User: How does a nanobody grip a surface where acidic side chains, which prefer water, sit beside greasy ones, which prefer burial? That is the problem posed by a largely helical site on phage tail assembly chaperone G from Carnobacterium divergens.

Target sequence: MPKPLELTLIDSEGNKNHFKQERVPMRKMIEALQLQDEFEMGLIQTNVDGVTKKLEFVAGCFDDSRVTAESIIEGLDAREFKSKIQNIISNVMGMDDADPKEQEN

Starting nanobody: EVQLVESGGGLVQAGDSLRLSCTASGRTSDIRLTAWFRQAPGKEREFVSVINRILGTTDYADSVRGRFSISADSAKNTVYLQMNSLKPEDTAVYYCAVLADVSDPGAPPGAKQIHWGQGTQVTVSS

Structure prediction before any mutation:
């Protein structure tokens, strides 16, 4: 059994909510690879756009509707972006030990 | 290898339309994405539009959304950019670009490369 995707977000009332996503279809892997191609081709021209596209992708991996780009923006500590958001993207692409520099587009 | 030829640029008045073409030749099966960029004098090159031929998805820069439309004719290996309601600020050299797999025997596995056309000038007078 593959390890589920996990994310913990603090909501507007200060509650910790733990989300697990067990199934990630191959469509998501294809979408992650396309996102990587968009970064490599220079289609994403600002750092804000780059972060936003990554958050939208990650939110779309979870079936729970409470996981959205906005709930991640508000509920995830910014210092955890690399360890949580970029790690999820890497895992969906099938890269368990991805080089951090390969993900910094 | 992949080669790109742009055409369709020109001088037009504000409010006019133009259609740009980007025709690919060579190893076109390696192409993953086709995009249009533009560069005005003294400015950085900026993204305009992209089409993914596998997923069929398209995207646009905010400054052109609703006015420009990207499409593809796979039988002709050609991608089009339909530019409507042109404004003087759309004046630029427009470049077609593709992201393609590298098939050279000495290249690392999974290597990719961006191929650029030579550009076509679009000038919109007020």
């Amino acid at each position: 059994m593959p390890k589920p995707l996990e994310l913990t977000l603090i909501d507007s009332e200060g509650n910790k909510n733990h989300f697990k996503q067990e199934r990630v279809p191959m469509r998501k892997m294809i979408e992650a690879l396309q996102l990587q191609d968009e970064f490599e081709m220079g289609l994403i021209q600002t750092n804000v756009d780059g972060v936003t596209k990554k958050l939208e992708f990650v939110a779309g991996c979870f079936d729970d509707s409470r996981v959205t780009a906005e709930s991640i923006i508000e509920g995830l500590d910014a210092r955890e972006f690399k360890s949580k958001i970029q790690n999820i993207i890497s895992n969906v692409m099938g890269m368990d030990d991805a080089d951090p520099k390969e993900q910094e587009n | 290898e992949v080669q790109l030829v742009e055409s369709g640029g020109g001088l037009v008045q504000a409010g006019d339309s133009l259609r740009l073409s980007c025709t690919a030749s060579g190893r076109t099966s390696d192409i993953r994405l086709t995009a249009w960029f533009r560069q005005a004098p003294g400015k950085e090159r900026e993204f305009v539009s992209v089409i993914n031929r596998i997923l069929g998805t398209t995207d646009y820069a905010d400054s052109v959304r609703g006015r420009f439309s990207i499409s593809a004719d796979s039988a002709k290996n050609t991608v089009y950019l339909q530019m409507n309601s042109l404004k003087p600020e759309d004046t630029a050299v427009y470049y077609c670009a593709v992201l393609a797999d590298v098939s050279d025997p000495g290249a690392p596995p999974g290597a990719k490369q961006i191929h650029w056309g030579q550009g076509t000038q679009v000038t919109v007078s007020s």

Model: It has to cover nonpolar atoms without stranding charged groups. Every structure and binding outcome discussed here comes from computational prediction, not measurement. Residues are numbered sequentially along each chain, not by an antibody scheme. The starting nanobody has no reliably predicted position on the target.

User: What does L33H do in the binder's CDR1?

Model: Predicted binding is weaker. Histidine puts a polar ring in place of the hydrocarbon side chain of Leu33, but neither version docks convincingly, so contacts cannot explain the loss. The starting design remains the current lead.

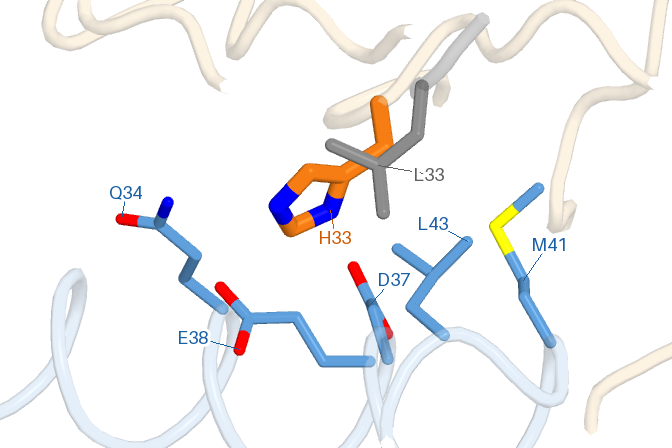
L33H is shown with the old side chain in gray, the new one in orange, and target residues Gln34, Asp37, Glu38, Met41 and Leu43 in blue. Each close-up shows one of several predicted models, with close polar atoms joined by dashes; the discussion ignores those that don't recur across predictions.

User: And V50I, in CDR2?

Model: It ranks lower and is dropped. Isoleucine adds just one carbon to the binder's Val50, but with the placement still uncertain, there is no telling what that carbon meets.

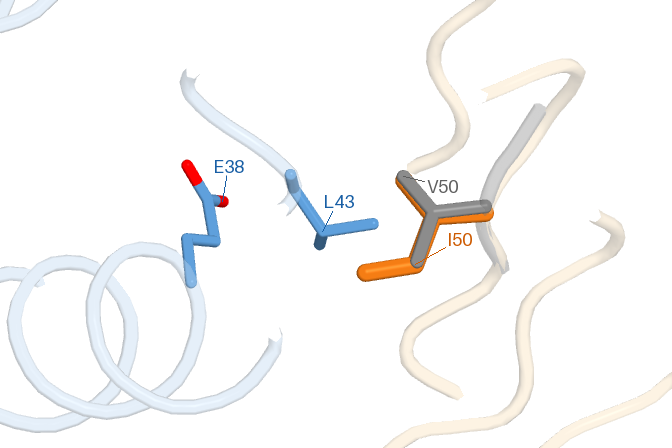
V50I is shown with target Glu38 and Leu43.

User: What about S29G, in CDR1?

Model: The ranking is essentially unchanged, so the binder keeps Ser29. Glycine removes a small polar side chain and loosens the backbone, and the nanobody still has no settled position.

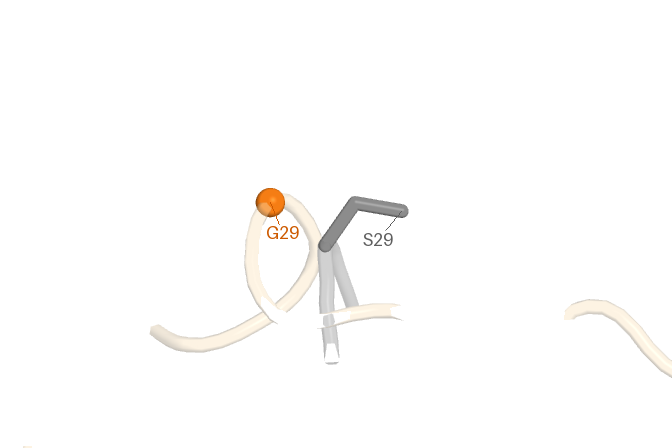
S29G is shown with no target residue near enough to be drawn.

User: How does N52F in CDR2 fare?

Model: It brings a large predicted gain and becomes the current lead. With Asn52 the binder has no dependable placement; with Phe52 it has one, and the ring lies against target Gln34 and Glu38. Both have polar tips on hydrocarbon stems, and a broad nonpolar face plausibly suits those stems.

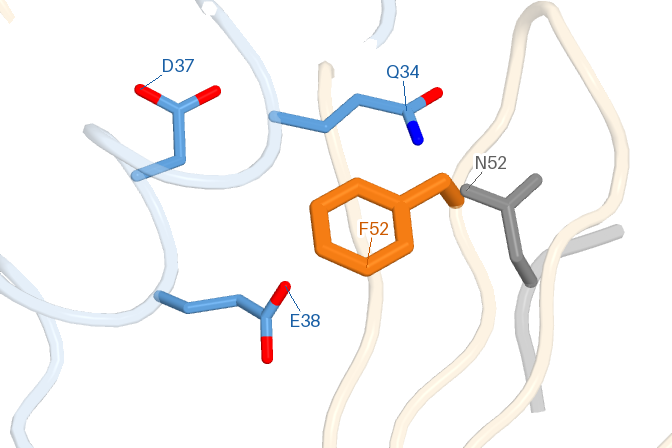
N52F is shown with target Gln34, Asp37 and Glu38.

User: The next step is T57K+L99Y, in CDR2 and CDR3. What happens?

Model: Predicted binding is stronger, and both replacements carry forward. The binder's Leu99 rests on target Asp37 and Met41. Tyr99 keeps those contacts and also reaches target Glu40, packing against it and forming a hydrogen bond. Meanwhile, binder Thr57 gives up its hydrogen bond to target Gln34, as Lys57 only grazes Gln34 and Glu38.

Elsewhere, binder Leu33 gains contact with target Leu43, and target Gln34 trades packing with binder Leu55 for a backbone hydrogen bond with binder Ile54. Tyrosine looks useful, but this step alone cannot divide the credit.

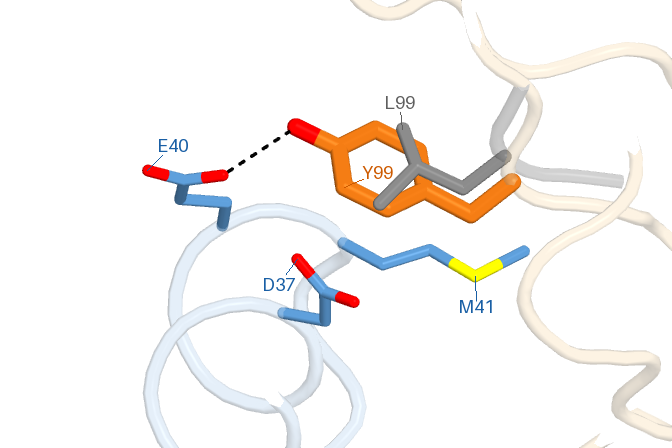
L99Y is shown with target Asp37, Glu40 and Met41.

User: What does F52R do in CDR2?

Model: It ranks far lower, so Phe52 stays. The binder's Arg52 still touches target Gln34 and forms a salt bridge with Glu38, but it loses the ring's packing on that glutamate and brings positive charge near target Lys53. Among other shifts, binder Lys112 loses its salt bridge to target Asp37. The new ion pair apparently cannot repay these costs.

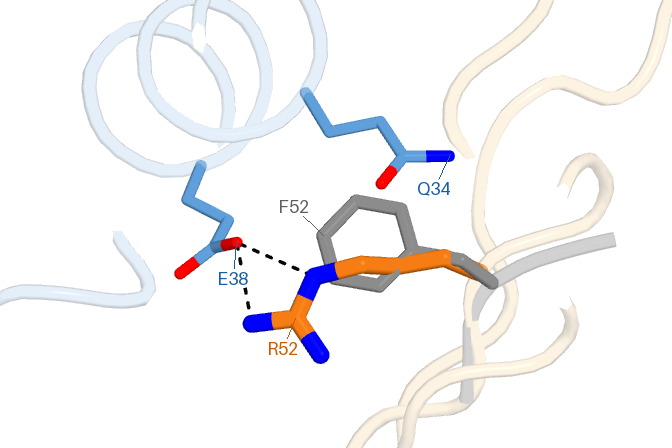
F52R is shown with target Gln34 and Glu38.

User: And Y99L by itself, in CDR3?

Model: This is a predicted loss, and the binder keeps Tyr99. Leucine touches only target Asp37, giving up the packing on Glu40 and Met41 and the hydrogen bond to Glu40. Binder Leu33 also shifts from target Leu43 toward Asp37. Because binder Lys57 is held constant, this step shows that tyrosine contributes in its own right, probably through its reach and its hydroxyl.

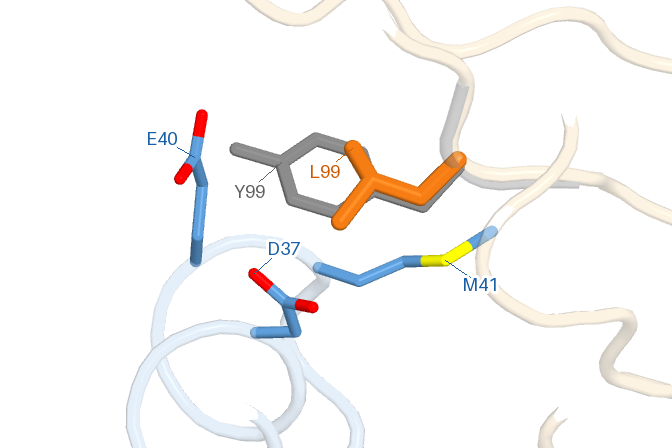
Y99L is shown with target Asp37, Glu40 and Met41.

User: How about L55V+D59Y, both in CDR2?

Model: The pair is computed to be strongly unfavorable and is discarded. In the current lead, Leu55 lies against target Arg27 and Ile30, while binder Asp59 forms a salt bridge with target Lys53, despite sitting near the like charge of Glu38. The variant can no longer be placed reliably. Valine has less reach and tyrosine cannot form that salt bridge, so either or both could be responsible.

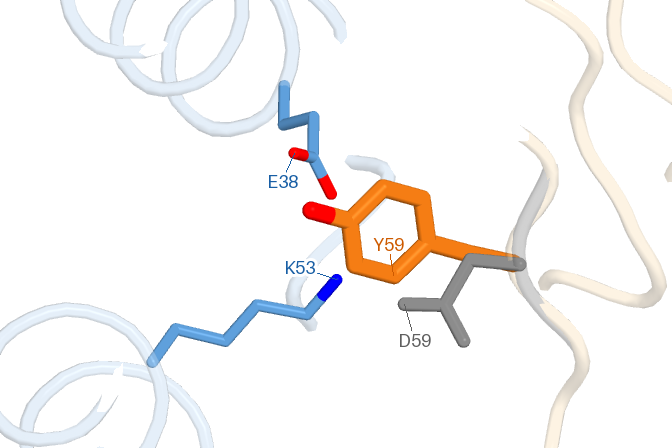
D59Y is shown with target Glu38 and Lys53, with the variant laid onto the earlier design's pose.

User: What comes of R32K+I114V, in CDR1 and CDR3?

Model: Predicted binding is much weaker, so neither is kept. Binder Lys32 preserves the salt bridge that Arg32 makes with target Asp37, but not its packing. Binder Val114 touches target Met41, as Ile114 does. The binder's unchanged Lys112, however, loses its salt bridges to target Asp37 and Glu40. Conservative replacements can seemingly disturb a neighbor, though which one does so here is unresolved.

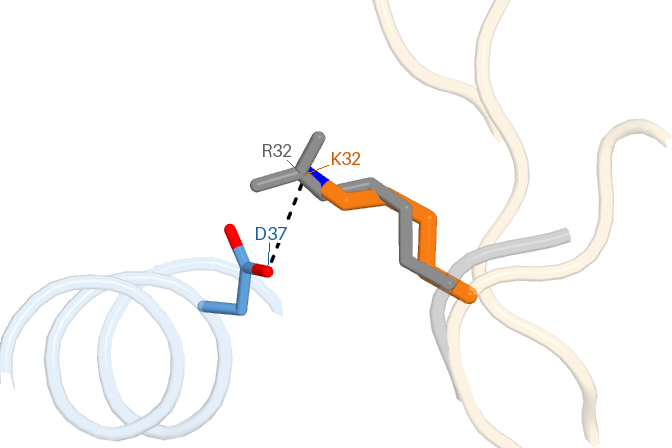
R32K is shown with target Asp37.

User: What about L33R, in CDR1?

Model: It causes a large predicted loss, and the current lead stands. Binder Leu33 nestles against target Met41 and Leu43, whereas the arginine variant has no trustworthy docking arrangement. A charged group probably suits this greasy patch poorly. The earlier loss with histidine also fits a preference for a nonpolar side chain.

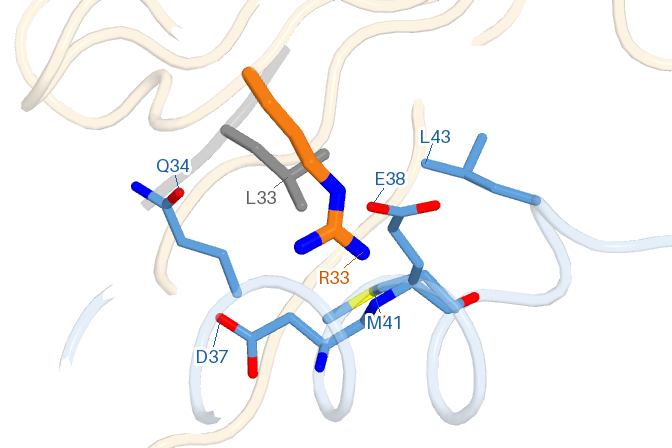
L33R is shown with target Gln34, Asp37, Glu38, Met41 and Leu43.

User: And A97R, at the base of CDR3?

Model: It ranks lower and is set aside. Binder Ala97 only brushes target Met41, while Arg97 packs against it and hydrogen bonds to its backbone. Yet the binder's framework residues Arg45 and Phe47 lose their backbone hydrogen bonds to target Gln45, and its Leu33 leaves target Leu43. Binder Ile54 gains target Ile30, but binder Lys57 nears the like charge of target Lys53. Making room for arginine seems to cost more than it adds.

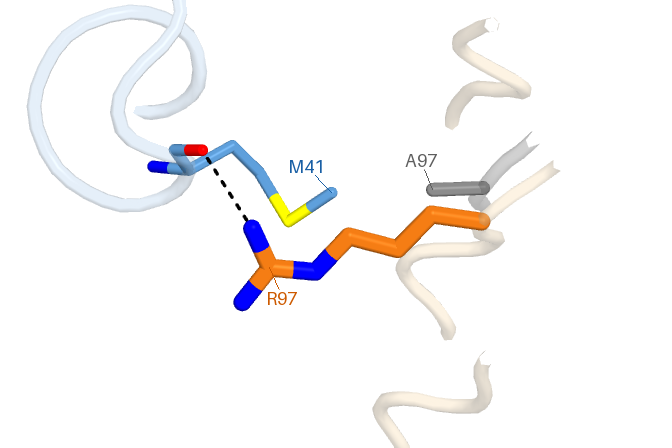
A97R is shown with target Met41.

User: How does A97D+Y99A in CDR3 turn out?

Model: It is computed to be highly unfavorable and is not adopted. Binder Asp97 and Ala99 both touch target Met41, but the tyrosine's contacts with target Asp37 and Glu40 vanish. The framework bonds to target Gln45 go again, as does binder Leu33's contact with target Leu43. Removing the ring and adding an acid near an acidic surface could each hurt.

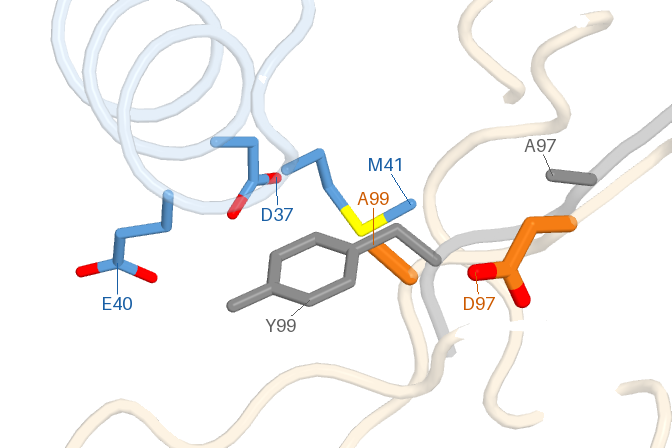
A97D+Y99A is shown with target Asp37, Glu40 and Met41.

User: What does L55W+Y99D do, across CDR2 and CDR3?

Model: It ranks far below the current lead, which stays. Binder Trp55 contacts target Arg27 and Ile30, just as leucine does. Binder Asp99 touches target Met41 but sets a negative charge beside Asp37 and Glu40, and the same Gln45 and Leu43 contacts are lost as in the previous step. Repulsion is a likely cause, although a cost from the bulky tryptophan cannot be excluded.

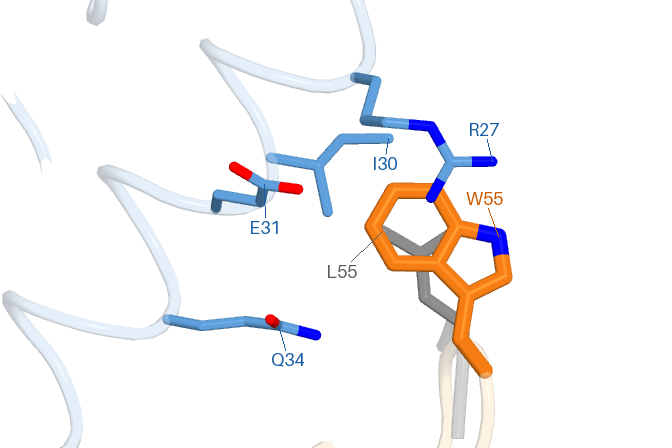
L55W is shown with target Arg27, Ile30, Glu31 and Gln34.

User: And F52Y+Y99L, in the same two loops?

Model: Predicted binding is far weaker, and both are dropped. Binder Tyr52 retains the packing on target Gln34 and Glu38, adding hydrogen bonds to Glu38 and the Gln34 backbone. Binder Leu99 touches target Asp37 and Met41 but misses Glu40. Since Y99L alone gives a smaller loss, Tyr52 appears to add a penalty here. Its contacts do not explain why, though stripping water from a hydroxyl can cost more than its new bonds return.

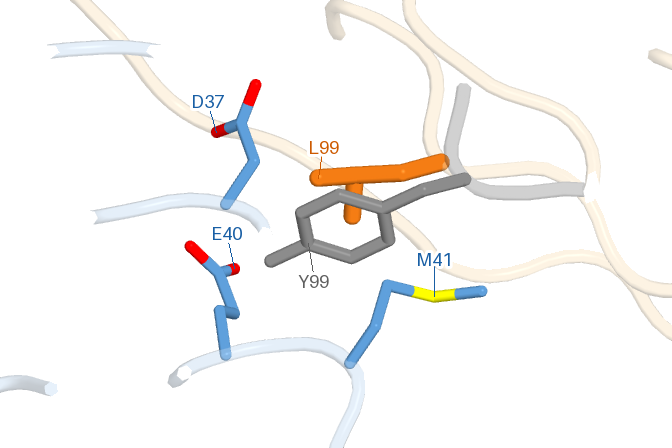
Y99L is shown with target Asp37, Glu40 and Met41.

User: What about K57R, in CDR2?

Model: It is computed to be favorable and becomes the current lead. Where binder Lys57 only skims target Gln34 and Glu38, Arg57 lies against target Glu31 and hydrogen bonds to Gln34. Binder Ile54 also gains packing on target Ile30. The charge is unchanged, so the benefit probably comes from arginine's reach and its flat end, rich in hydrogen bond donors.

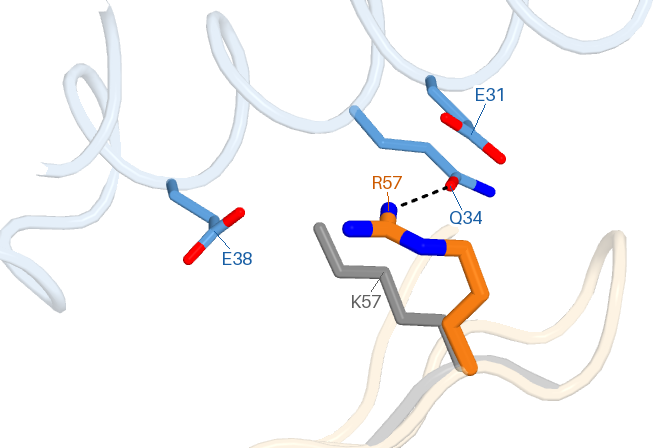
K57R is shown with target Glu31, Gln34 and Glu38.

User: How does Y99L in CDR3 fare on this background?

Model: It ranks lower, so the binder retains Tyr99. Leucine keeps target Asp37 and Met41 but loses both the packing and the hydrogen bond with Glu40, and binder Leu33 again parts from target Leu43. The preference for tyrosine thus holds with either lysine or arginine at binder position 57.

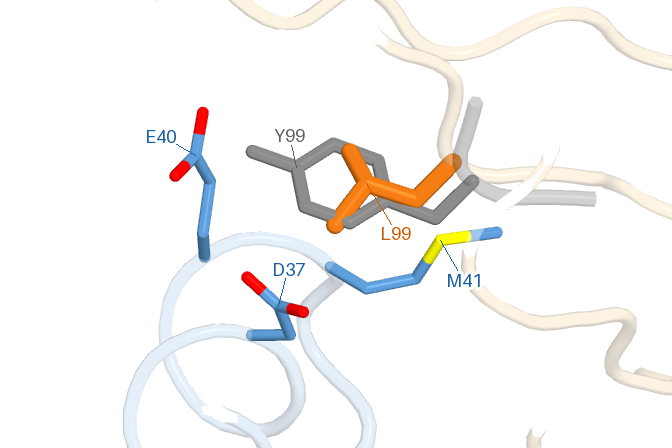
Y99L is shown with target Asp37, Glu40 and Met41.

User: Which design ranks highest overall?

Model: The one carrying N52F+T57R+L99Y. It ranks far above the start and has a confidently predicted interface.

Its sequence: EVQLVESGGGLVQAGDSLRLSCTASGRTSDIRLTAWFRQAPGKEREFVSVIFRILGRTDYADSVRGRFSISADSAKNTVYLQMNSLKPEDTAVYYCAVYADVSDPGAPPGAKQIHWGQGTQVTVSS

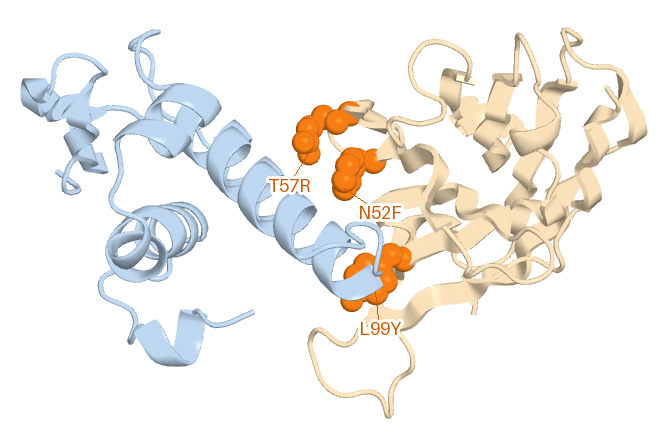
The whole final complex is shown with the target in pale blue, the binder in pale orange, and the side chains changed by N52F+T57R+L99Y as orange spheres.

User: So what does this target want from a binder?

Model: The predictions favor aromatic rings laid along its helix: phenylalanine at binder position 52 against target Gln34 and Glu38, and tyrosine at binder position 99, spanning target Asp37, Glu40 and Met41. At binder position 57, they prefer arginine to lysine.

They also favor keeping the supporting contacts, though several are never tested singly. The binder's nonpolar Leu33, Phe37, Phe47, Val50 and Ile114 cover the target's Met41 and Leu43 patch, while its Ile54 and Leu55 meet target Ile30. Binder Arg32 and Lys112 supply positive partners for the acidic patch at target Asp37 and Glu40, and binder Asp59 pairs with target Lys53. A small alanine at binder position 97 appears to let the framework keep its backbone bonds to target Gln45.

In the binder, the predictions argue against polar or charged residues at 33, arginine at 52 or 97, smaller or acidic residues at 99, and probably a hydroxyl on the ring at 52. An added salt bridge or hydrogen bond tends to be favored only when the surrounding contacts survive it.